# Substitutions in a minibinder against an HTH marR-type protein

The target is an HTH marR-type domain-containing protein.

Target sequence: MAQKKSADGRRRPDCGDRDDLLRDLGGVSRRYMASYALFNQALADQMGLHPTDLQCLNLLGLEPGPVTTGRIAALTGLTTGSATRLVDRLEKAGYVTRRRDTEDRRKVLVELVPCRMEELGSVWSKLNGAWWEMFEAYEDHEIALIATHMRRTAELSAAQIERLRSGQL

Starting binder: SRVKEVVDRPLADVKENMPKSIYRLLARLLKEIVEENKRRGGTDEEAIYEILKAFFLLNQPPL

In silico complex, binder last:
């Protein structure tokens, strides 16, 4: 009630304004994560896949080339056995193939099937238009801030996962 | 050509599904993949794989 804006249009916060912003961010973050999980589940259901299978396809798209099942386990956080079953499901569904590496015949590489990538891209483009239109409302520096926050959160999450696994709370 | 068709067909399919600025970005990135593959002497199959992987990736929801 007794707050004033600074010269740059930003209110001079009292202690409550920052606390309110952080409380709101915490609630928004939890709802955002729940909404993503619901969307990912719905999309995976449409494809006849597990949510982790769909996440693996997304992560394979980011990799510079074909990868081993061991790399897939690392990317997904799965055990080697669970990653093998995931690759089996994706291969049976026609999304990936296995081949032996020409340089090291002991290595089996997993790669995306090109025509299935085209099909998925076309289907997903029909969903993505709304997301891209939403970003048109943001200025460039706002998009950069969102990307920075997402990157820092991913890095912190990786560190916290290591703490949990090592028991160093 | 096969490479040109693999660029043109996916772009035509999605043109109406995205803002013009995003469509132009996608088209530019796919063209850059073609040009880079030519510069390094890559095969058509290598270009097609990278084109369709980039198309797949850029059409995922950005969250």
């Amino acid at each position: 009630m007794a707050q004033k804006k600074s010269a740059d249009g930003r209110r001079r916060p009292d202690c409550g304004d920052r606390d309110d912003l952080l409380r709101d961010l915490g609630g928004v973050s939890r709802r955002y994560m729940a909404s993503y999980a619901l969307f990912n589940q719905a999309l995976a259901d449409q494809m006849g896949l597990h949510p982790t299978d769909l996440q693996c396809l997304n992560l394979l798209g980011l990799e510079p080339g074909p990868v081993t099942t061991g790399r897939i386990a690392a990317l997904t956080g799965l055990t080697t056995g669970s990653a093998t079953r995931l690759v089996d499901r994706l291969e049976k569904a026609g999304y990936v193939t296995r081949r032996r590496d020409t340089e090291d015949r002991r290595k089996v590489l997993v790669e995306l099937v090109p025509c299935r990538m085209e099909e998925l891209g076309s289907v997903w483009s029909k969903l993505n238009g709304a997301w891209w239109e939403m970003f048109e409302a943001y200025e460039d520096h706002e998009i950069a801030l969102i990307a920075t926050h997402m990157r820092r959160t991913a890095e912190l999450s990786a560190a916290q996962i290591e703490r949990l696994r090592s028991g160093q709370l | 050509s096969r490479v040109k068709e693999v660029v043109d067909r996916p772009l035509a399919d999605v043109k109406e599904n995205m803002p013009k600025s995003i469509y132009r970005l996608l088209a530019r990135l796919l063209k850059e993949i073609v040009e880079e593959n030519k510069r390094r002497g890559g095969t058509d199959e290598e270009a097609i794989y990278e084109i369709l992987k980039a198309f797949f990736l850029l059409n995922q929801p950005p969250l």

Every structure and outcome described here is a model's prediction, and none comes from an experiment.

## 1. F55S

Q: Our template, the best design so far, is the starting binder. Its Phe55, in helix 3, rests against target Glu118, Gly121 and Ser122. What is the impact of F55S on binding strength?

A: Predicted strength is essentially unaffected, so the template stays. Serine makes no lasting contact, but binder Asp13 gains a hydrogen bond to target Ser122, which may offset the missing ring.

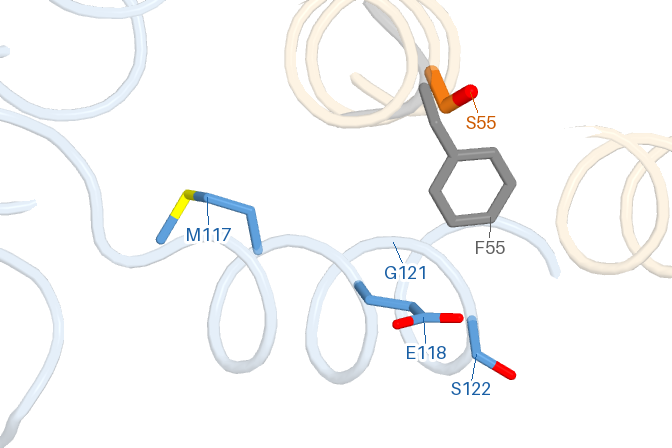
F55S beside target Met117, Glu118, Gly121 and Ser122, with the old side chain gray, the new one orange and target residues blue. Each close-up shows one of several predicted models, with close polar atoms joined by dashes; some don't hold up in repeat predictions, and the text doesn't count them.

## 2. P19L

Q: Binder Pro19, in the loop after helix 1, touches target Trp132, Glu133 and Glu136. Is the P19L variant a worse binder than the template?

A: Yes, it is predicted to bind far worse and is dropped. The variant cannot be placed reliably on the target, so its contacts are unknown. Proline restricts the backbone and may hold this loop in shape.

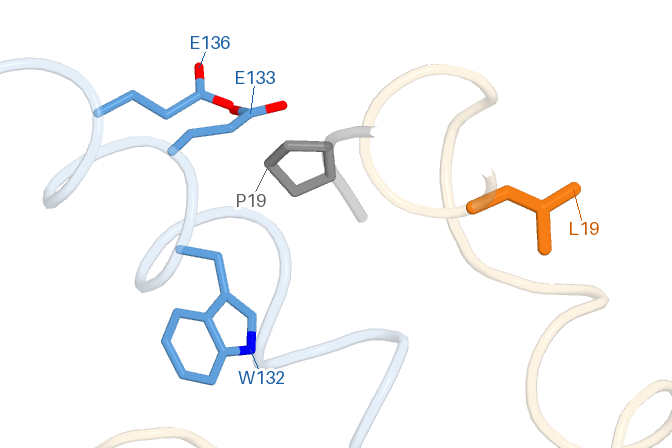
P19L, with the variant overlaid on the earlier design's pose, near target Trp132, Glu133 and Glu136.

## 3. L52F

Q: Binder Leu52, in helix 3, lies against target Pro114, Met117 and Glu118. Is binding gained or reduced with L52F?

A: Reduced, in the prediction, so leucine stays. Phenylalanine still reaches target Pro114 and Glu118 but loses Met117, as do binder Tyr49 and Lys53. The larger ring may prop this stretch of helix away from the methionine.

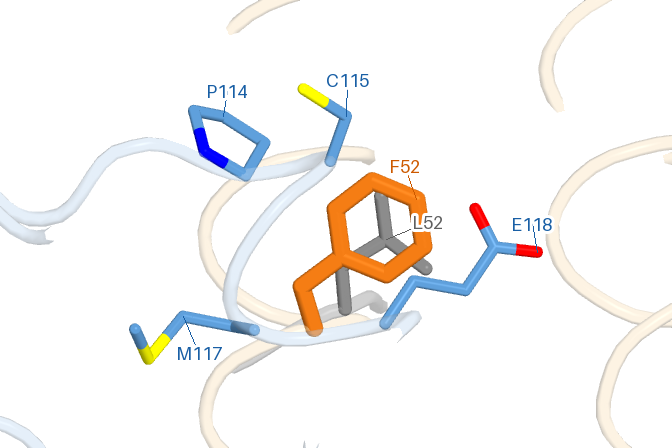
L52F with target Pro114, Cys115, Met117 and Glu118.

## 4. D13I

Q: Binder Asp13, in helix 1, sits near another negative charge, target Glu118. Would you call D13I a gain or a loss for binding?

A: A predicted gain, and this variant becomes the template. Isoleucine meets target Ser122, and binder Met18 settles against target Ser125, Gly129 and Trp132, although helix 1 gives up some contacts with target Glu118 and Ser125. Relief of charge repulsion probably helps, as may the new packing.

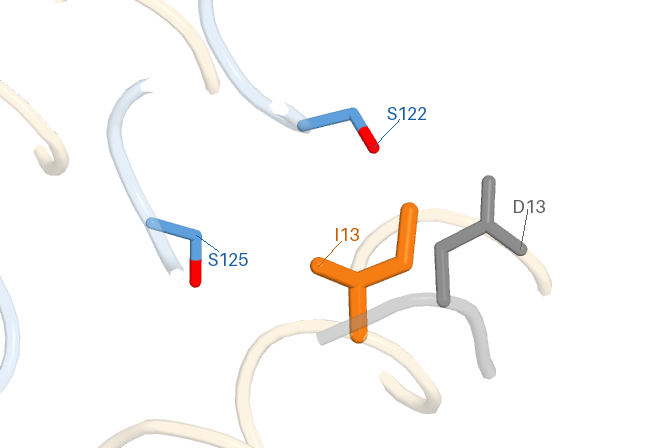
D13I with target Ser122 and Ser125.

## 5. L57V

Q: Binder Leu57, in helix 3, touches target Leu62. What does L57V do to binding strength?

A: Computed strength increases, and L57V joins D13I in the template. Valine touches both Gly61 and Leu62 of the target, and the backbone of binder Gln60 gains a hydrogen bond to target Trp132. A shorter hydrophobic side chain may let the helix sit more snugly.

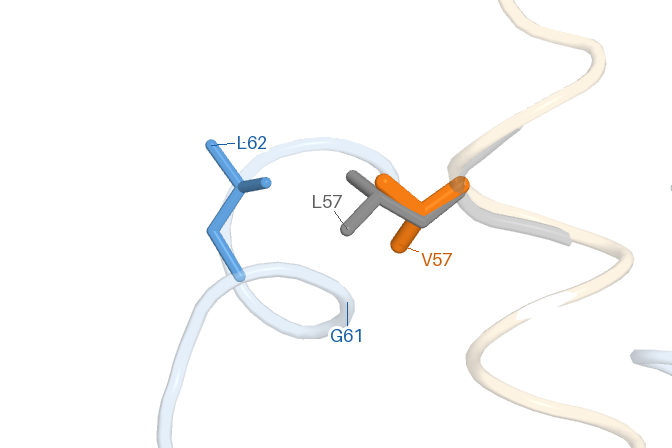
L57V with target Gly61 and Leu62.

## 6. P62V

Q: Pro62, in the binder's tail, lies against target Trp131, Trp132 and Phe135. Does P62V make a worse binder than the template?

A: No, it is expected to bind about the same, and the template stands. Valine keeps target Trp132 and Phe135 but loses Trp131. Binder Pro61 picks up target Phe39, while binder Gln60 loses its bond to target Trp132. This aromatic patch seems to accept either small nonpolar residue.

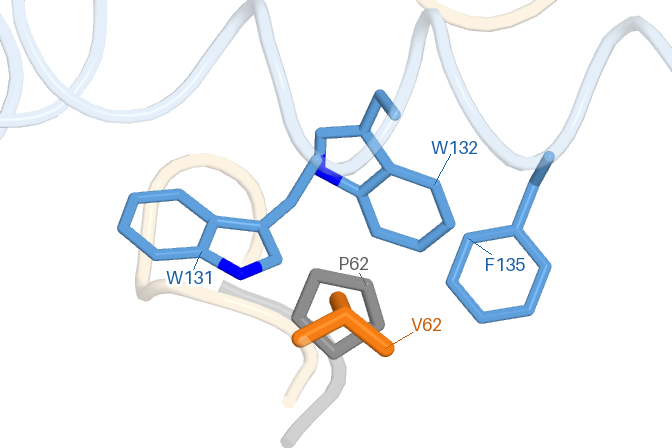
P62V with target Trp131, Trp132 and Phe135.

## 7. F55A

Q: Binder Phe55 still covers target Glu118, Gly121 and Ser122. Is binding gained or reduced with F55A?

A: Predicted binding is reduced, so phenylalanine stays. Alanine has no stable hold on the target, binder Leu52 loses target Met117, and nearby hydrogen bonds rearrange. Lost packing is the likely cost. Serine may have escaped that cost because its template still had Asp13 to bond with target Ser122.

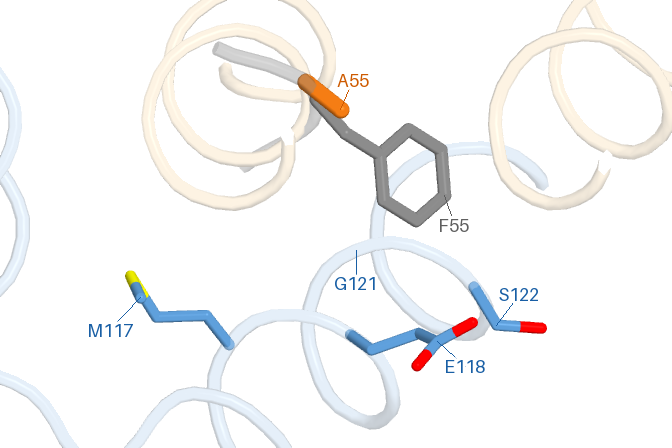
F55A with target Met117, Glu118, Gly121 and Ser122.

## 8. F56T

Q: Binder Phe56, in helix 3, nestles among target Leu57, Met117, Leu120 and Trp124. In your view, is F56T a gain or a loss?

A: A loss, as modelled, and it is set aside. Threonine hydrogen-bonds to the backbone of target Met117 but gives up the ring's packing, and binder Tyr49 no longer leans on target Leu112. A polar bond apparently cannot repay the emptying of a hydrophobic pocket.

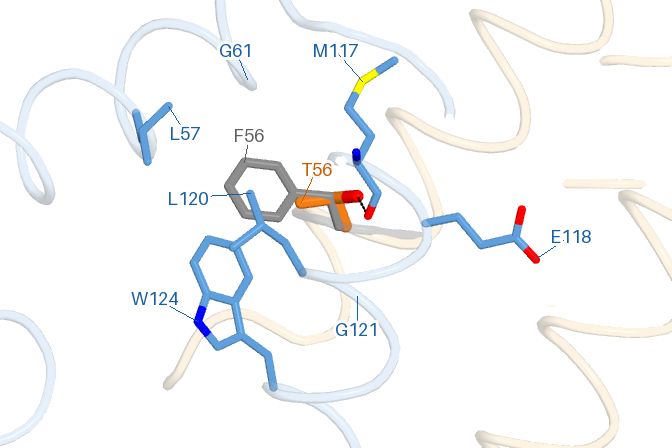
F56T amid target residues including Leu57, Met117, Leu120 and Trp124.

## 9. N59Y

Q: Binder Asn59, at the end of helix 3, touches target Gly121, Trp124 and Ser125. It hydrogen-bonds to that serine and, through its backbone, to target Asn128. How does N59Y affect binding strength?

A: Predicted strength decreases sharply, and the template is unchanged. Tyrosine keeps the same neighbours and the backbone bond but loses the bond to target Ser125, while binder Gln60 loses its bond to target Trp132. A new bond from binder Lys53 to the backbone of target Pro64 does not compensate. The ring may be too bulky for so close an approach.

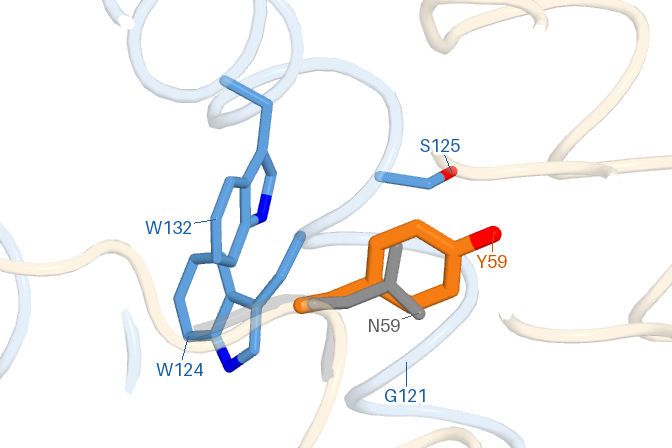
N59Y with target Gly121, Trp124, Ser125 and Trp132.

## 10. F55D

Q: Return to binder Phe55, lying over target Glu118, Gly121 and Ser122. Is the binder worse after F55D?

A: Yes, it is predicted to bind worse, and the substitution is left out. Aspartate only grazes target Gly121. It probably suffers from the lost packing, and its negative charge may be unwelcome near target Glu118.

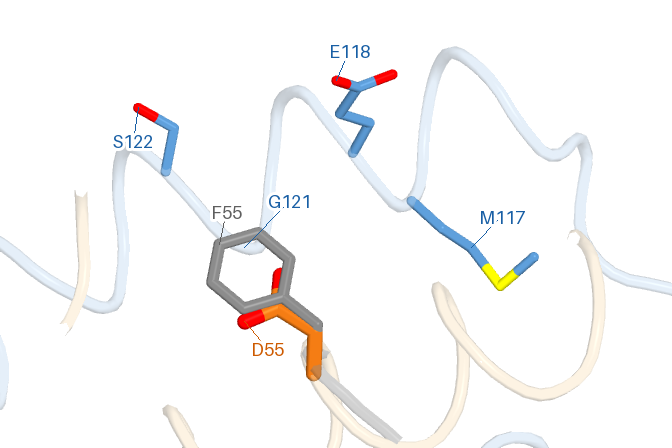
F55D with target Met117, Glu118, Gly121 and Ser122.

## 11. R9D

Q: Binder Arg9, in helix 1, forms a salt bridge with target Glu118. Is binding gained or reduced with R9D?

A: Reduced, by the prediction, so arginine remains. Aspartate finds no regular partner. Binder Arg2 takes over the salt bridge, but binder Ile13 and Asn17 lose their packing against the target. Reversing the charge seems to shift helix 1 out of position.

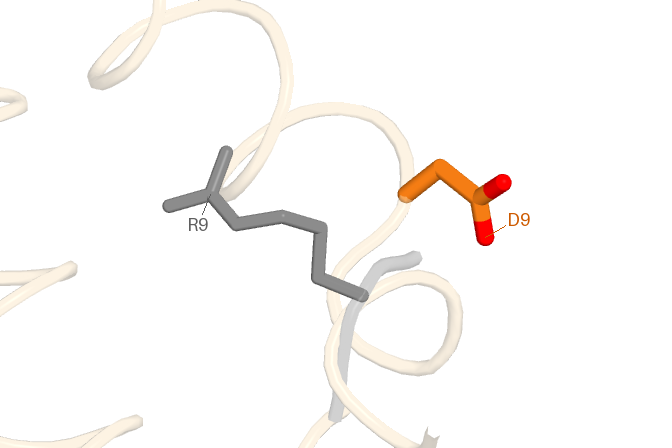
R9D, with the old binder overlaid on the new pose and no target residue near enough to draw.

## 12. Y49W

Q: Binder Tyr49, in helix 3, contacts target Glu111, Leu112 and Met117, and hydrogen-bonds to that leucine's backbone. Would you judge Y49W a gain or a loss?

A: A computed loss, so tyrosine is kept. Tryptophan touches only target Pro114, and binder Lys53 loses target Met117. The broader double ring may fit poorly here and disturb the packing beside it.

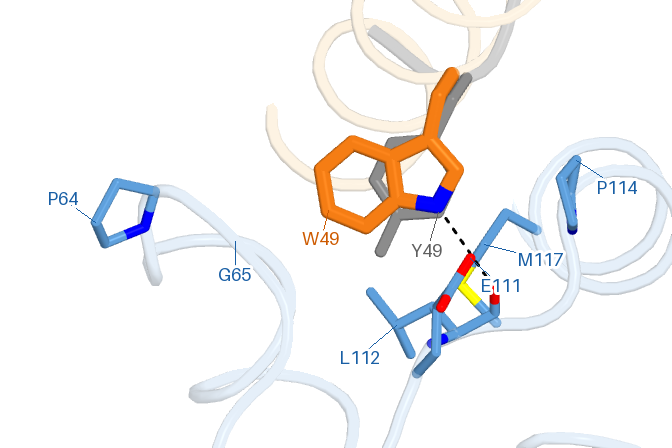
Y49W with target residues including Glu111, Leu112, Pro114 and Met117.

## 13. I22F

Q: Binder Ile22, in helix 2, leans on target Trp132. What impact does I22F have on binding strength?

A: Modelled strength is about the same, and the template keeps isoleucine. Phenylalanine meets the same tryptophan, though the backbones of binder Leu58 and Gln60 lose their hydrogen bonds to it. Either hydrophobic side chain appears to serve.

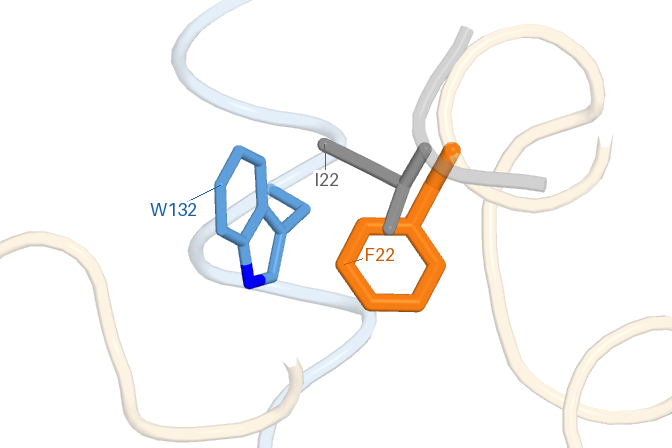
I22F with target Trp132.

## 14. V14H

Q: Binder Val14, in helix 1, just brushes target Ser125. Does the V14H variant bind worse than the template?

A: Yes, far worse in the prediction, and it is discarded. Histidine also only skims that serine, which trades a hydrogen bond with binder Asn59 for one with binder Asn17. These small changes do not explain so large a loss. Perhaps valine supports the binder's own fold in a way the larger, more polar histidine cannot.

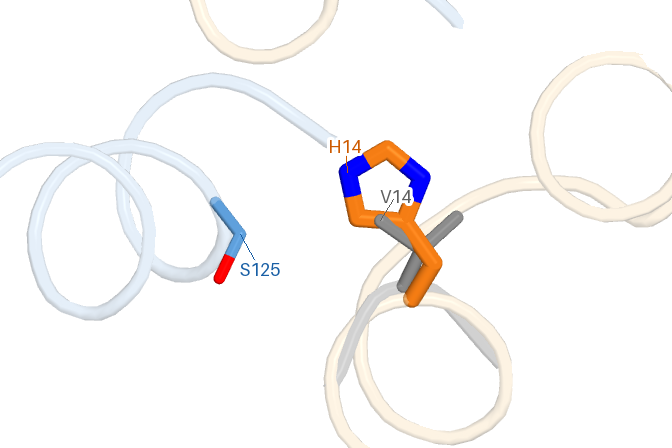
V14H with target Ser125.

## 15. N59T

Q: Binder Asn59 sits against target Gly121, Trp124 and Ser125, with hydrogen bonds to target Ser125 and Asn128. Is binding gained or reduced with N59T?

A: Gained, as computed, and N59T enters the template alongside D13I and L57V. Threonine keeps target Trp124 and Ser125 and the backbone bond to Asn128, while giving up the glycine contact and the bond to the serine. No new contact accounts for the gain. A compact side chain may simply fit better, which suggests that tyrosine's trouble is its size more than the missing hydrogen bond.

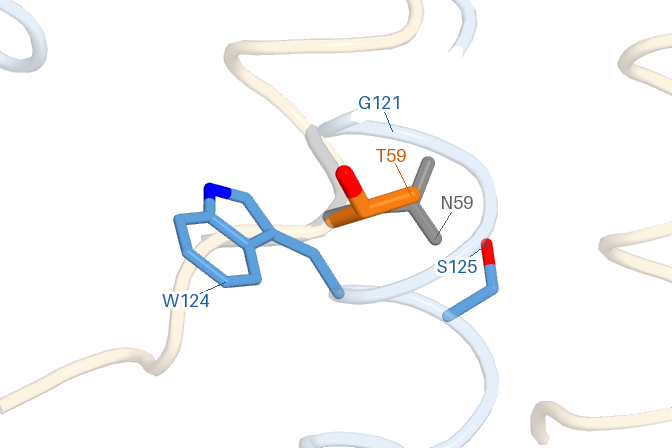
N59T with target Gly121, Trp124 and Ser125.

## 16. Y49R

Q: In this template, binder Tyr49 rests on target Pro114 and Met117. Would you say Y49R is a gain or a loss?

A: Seemingly neither: the prediction is a wash, and tyrosine stays. Arginine keeps target Pro114, forms a salt bridge with target Glu111 and bonds to the backbone of target Leu112, but leaves the methionine. The polar gains may be cancelled by lost packing and the cost of drawing charges out of water.

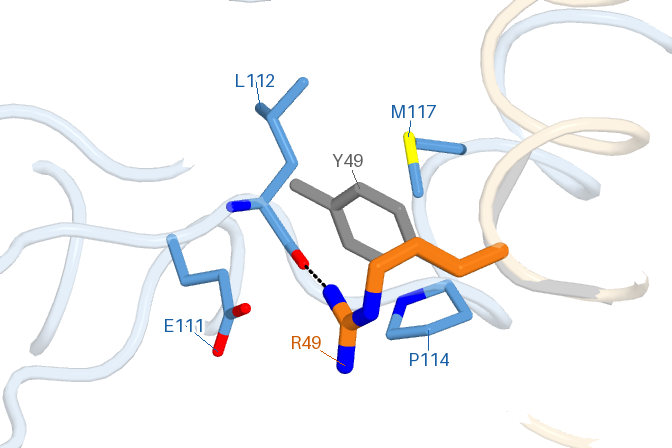
Y49R with target Glu111, Leu112, Pro114 and Met117.

## 17. M18F

Q: Binder Met18, in the loop after helix 1, fits against target Ser125, Gly129 and Trp132. How does binding strength respond to M18F?

A: It is predicted to decrease, so methionine is retained. Phenylalanine keeps those partners and adds target Asn128, so the contacts alone do not explain the result. Flexible methionine may follow this surface more comfortably than a rigid ring.

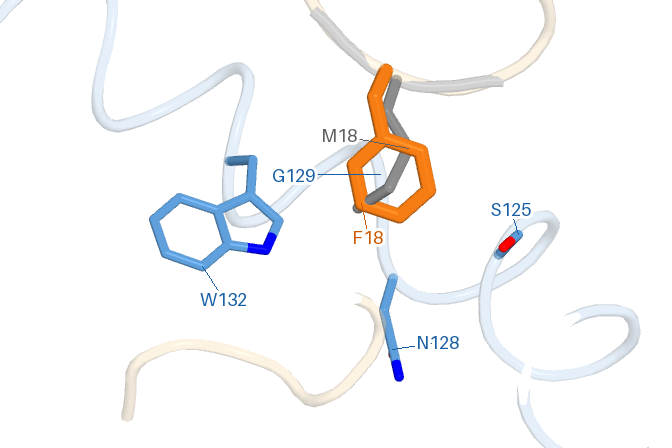
M18F with target Ser125, Asn128, Gly129 and Trp132.

## 18. F55I

Q: Binder Phe55 spans target Glu118, Gly121 and Ser122 in this template too. Is the binder worse after F55I?

A: Yes, it is expected to bind far worse, and the template holds. Isoleucine scarcely reaches target Gly121. Binder Met18 loses target Gly129 and binder Phe56 loses target Met117, although binder Pro10 gains target Glu118. Being hydrophobic is apparently not enough: a flat ring can lie over the surface a glycine leaves open, where a branched side chain may sit awkwardly.

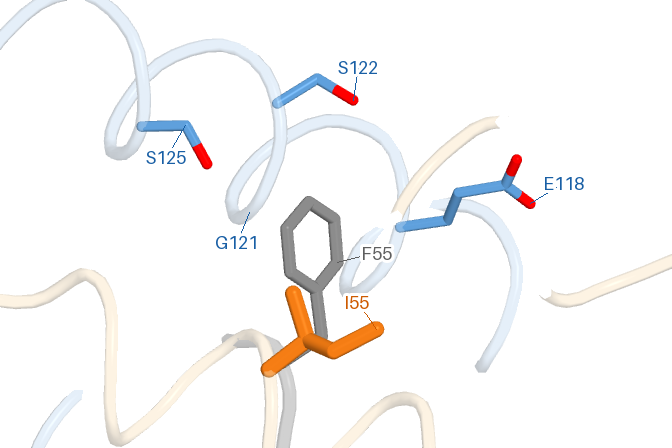
F55I with target Glu118, Gly121, Ser122 and Ser125.

## What this target wants from a binder

The best design carries D13I, L57V and N59T. It is predicted to bind far better than the start, and its interface is modelled with confidence.

Final binder: SRVKEVVDRPLAIVKENMPKSIYRLLARLLKEIVEENKRRGGTDEEAIYEILKAFFVLTQPPL

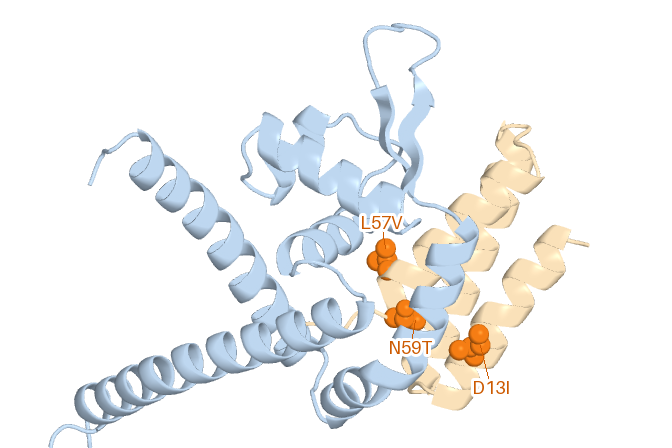
The final complex, with the target pale blue, the binder pale orange and the side chains changed by D13I, L57V and N59T as orange spheres.

The predictions favor an interface built on binder helix 3, with each side chain sized to its site. Phe56 fills the hydrophobic pocket formed by target Leu57, Met117, Leu120 and Trp124, while binder Phe55 lies across target Gly121. Alanine, aspartate and especially isoleucine fare worse at 55, although serine is tolerated in the starting binder. Around these rings, the binder does best with leucine at 52 and compact residues at 57 and 59, valine and threonine. Position 49 accepts tyrosine or arginine.

Near target Glu118, the predictions favor a positive charge at binder position 9 and an uncharged residue such as isoleucine at 13. Around target Trp132, they favor the binder's flexible Met18 and rigid Pro19, while positions 22 and 62 each tolerate the nonpolar alternative tried. Binder Val14 is worth keeping despite its slight contact with the target.

They disfavor aspartate near target Glu118, at binder positions 9, 13 and 55, and bulkier aromatic side chains at 14, 18, 49, 52 and 59. An extra contact or hydrogen bond does not by itself improve predicted binding here, and matching the shape and charge of each site appears to matter more.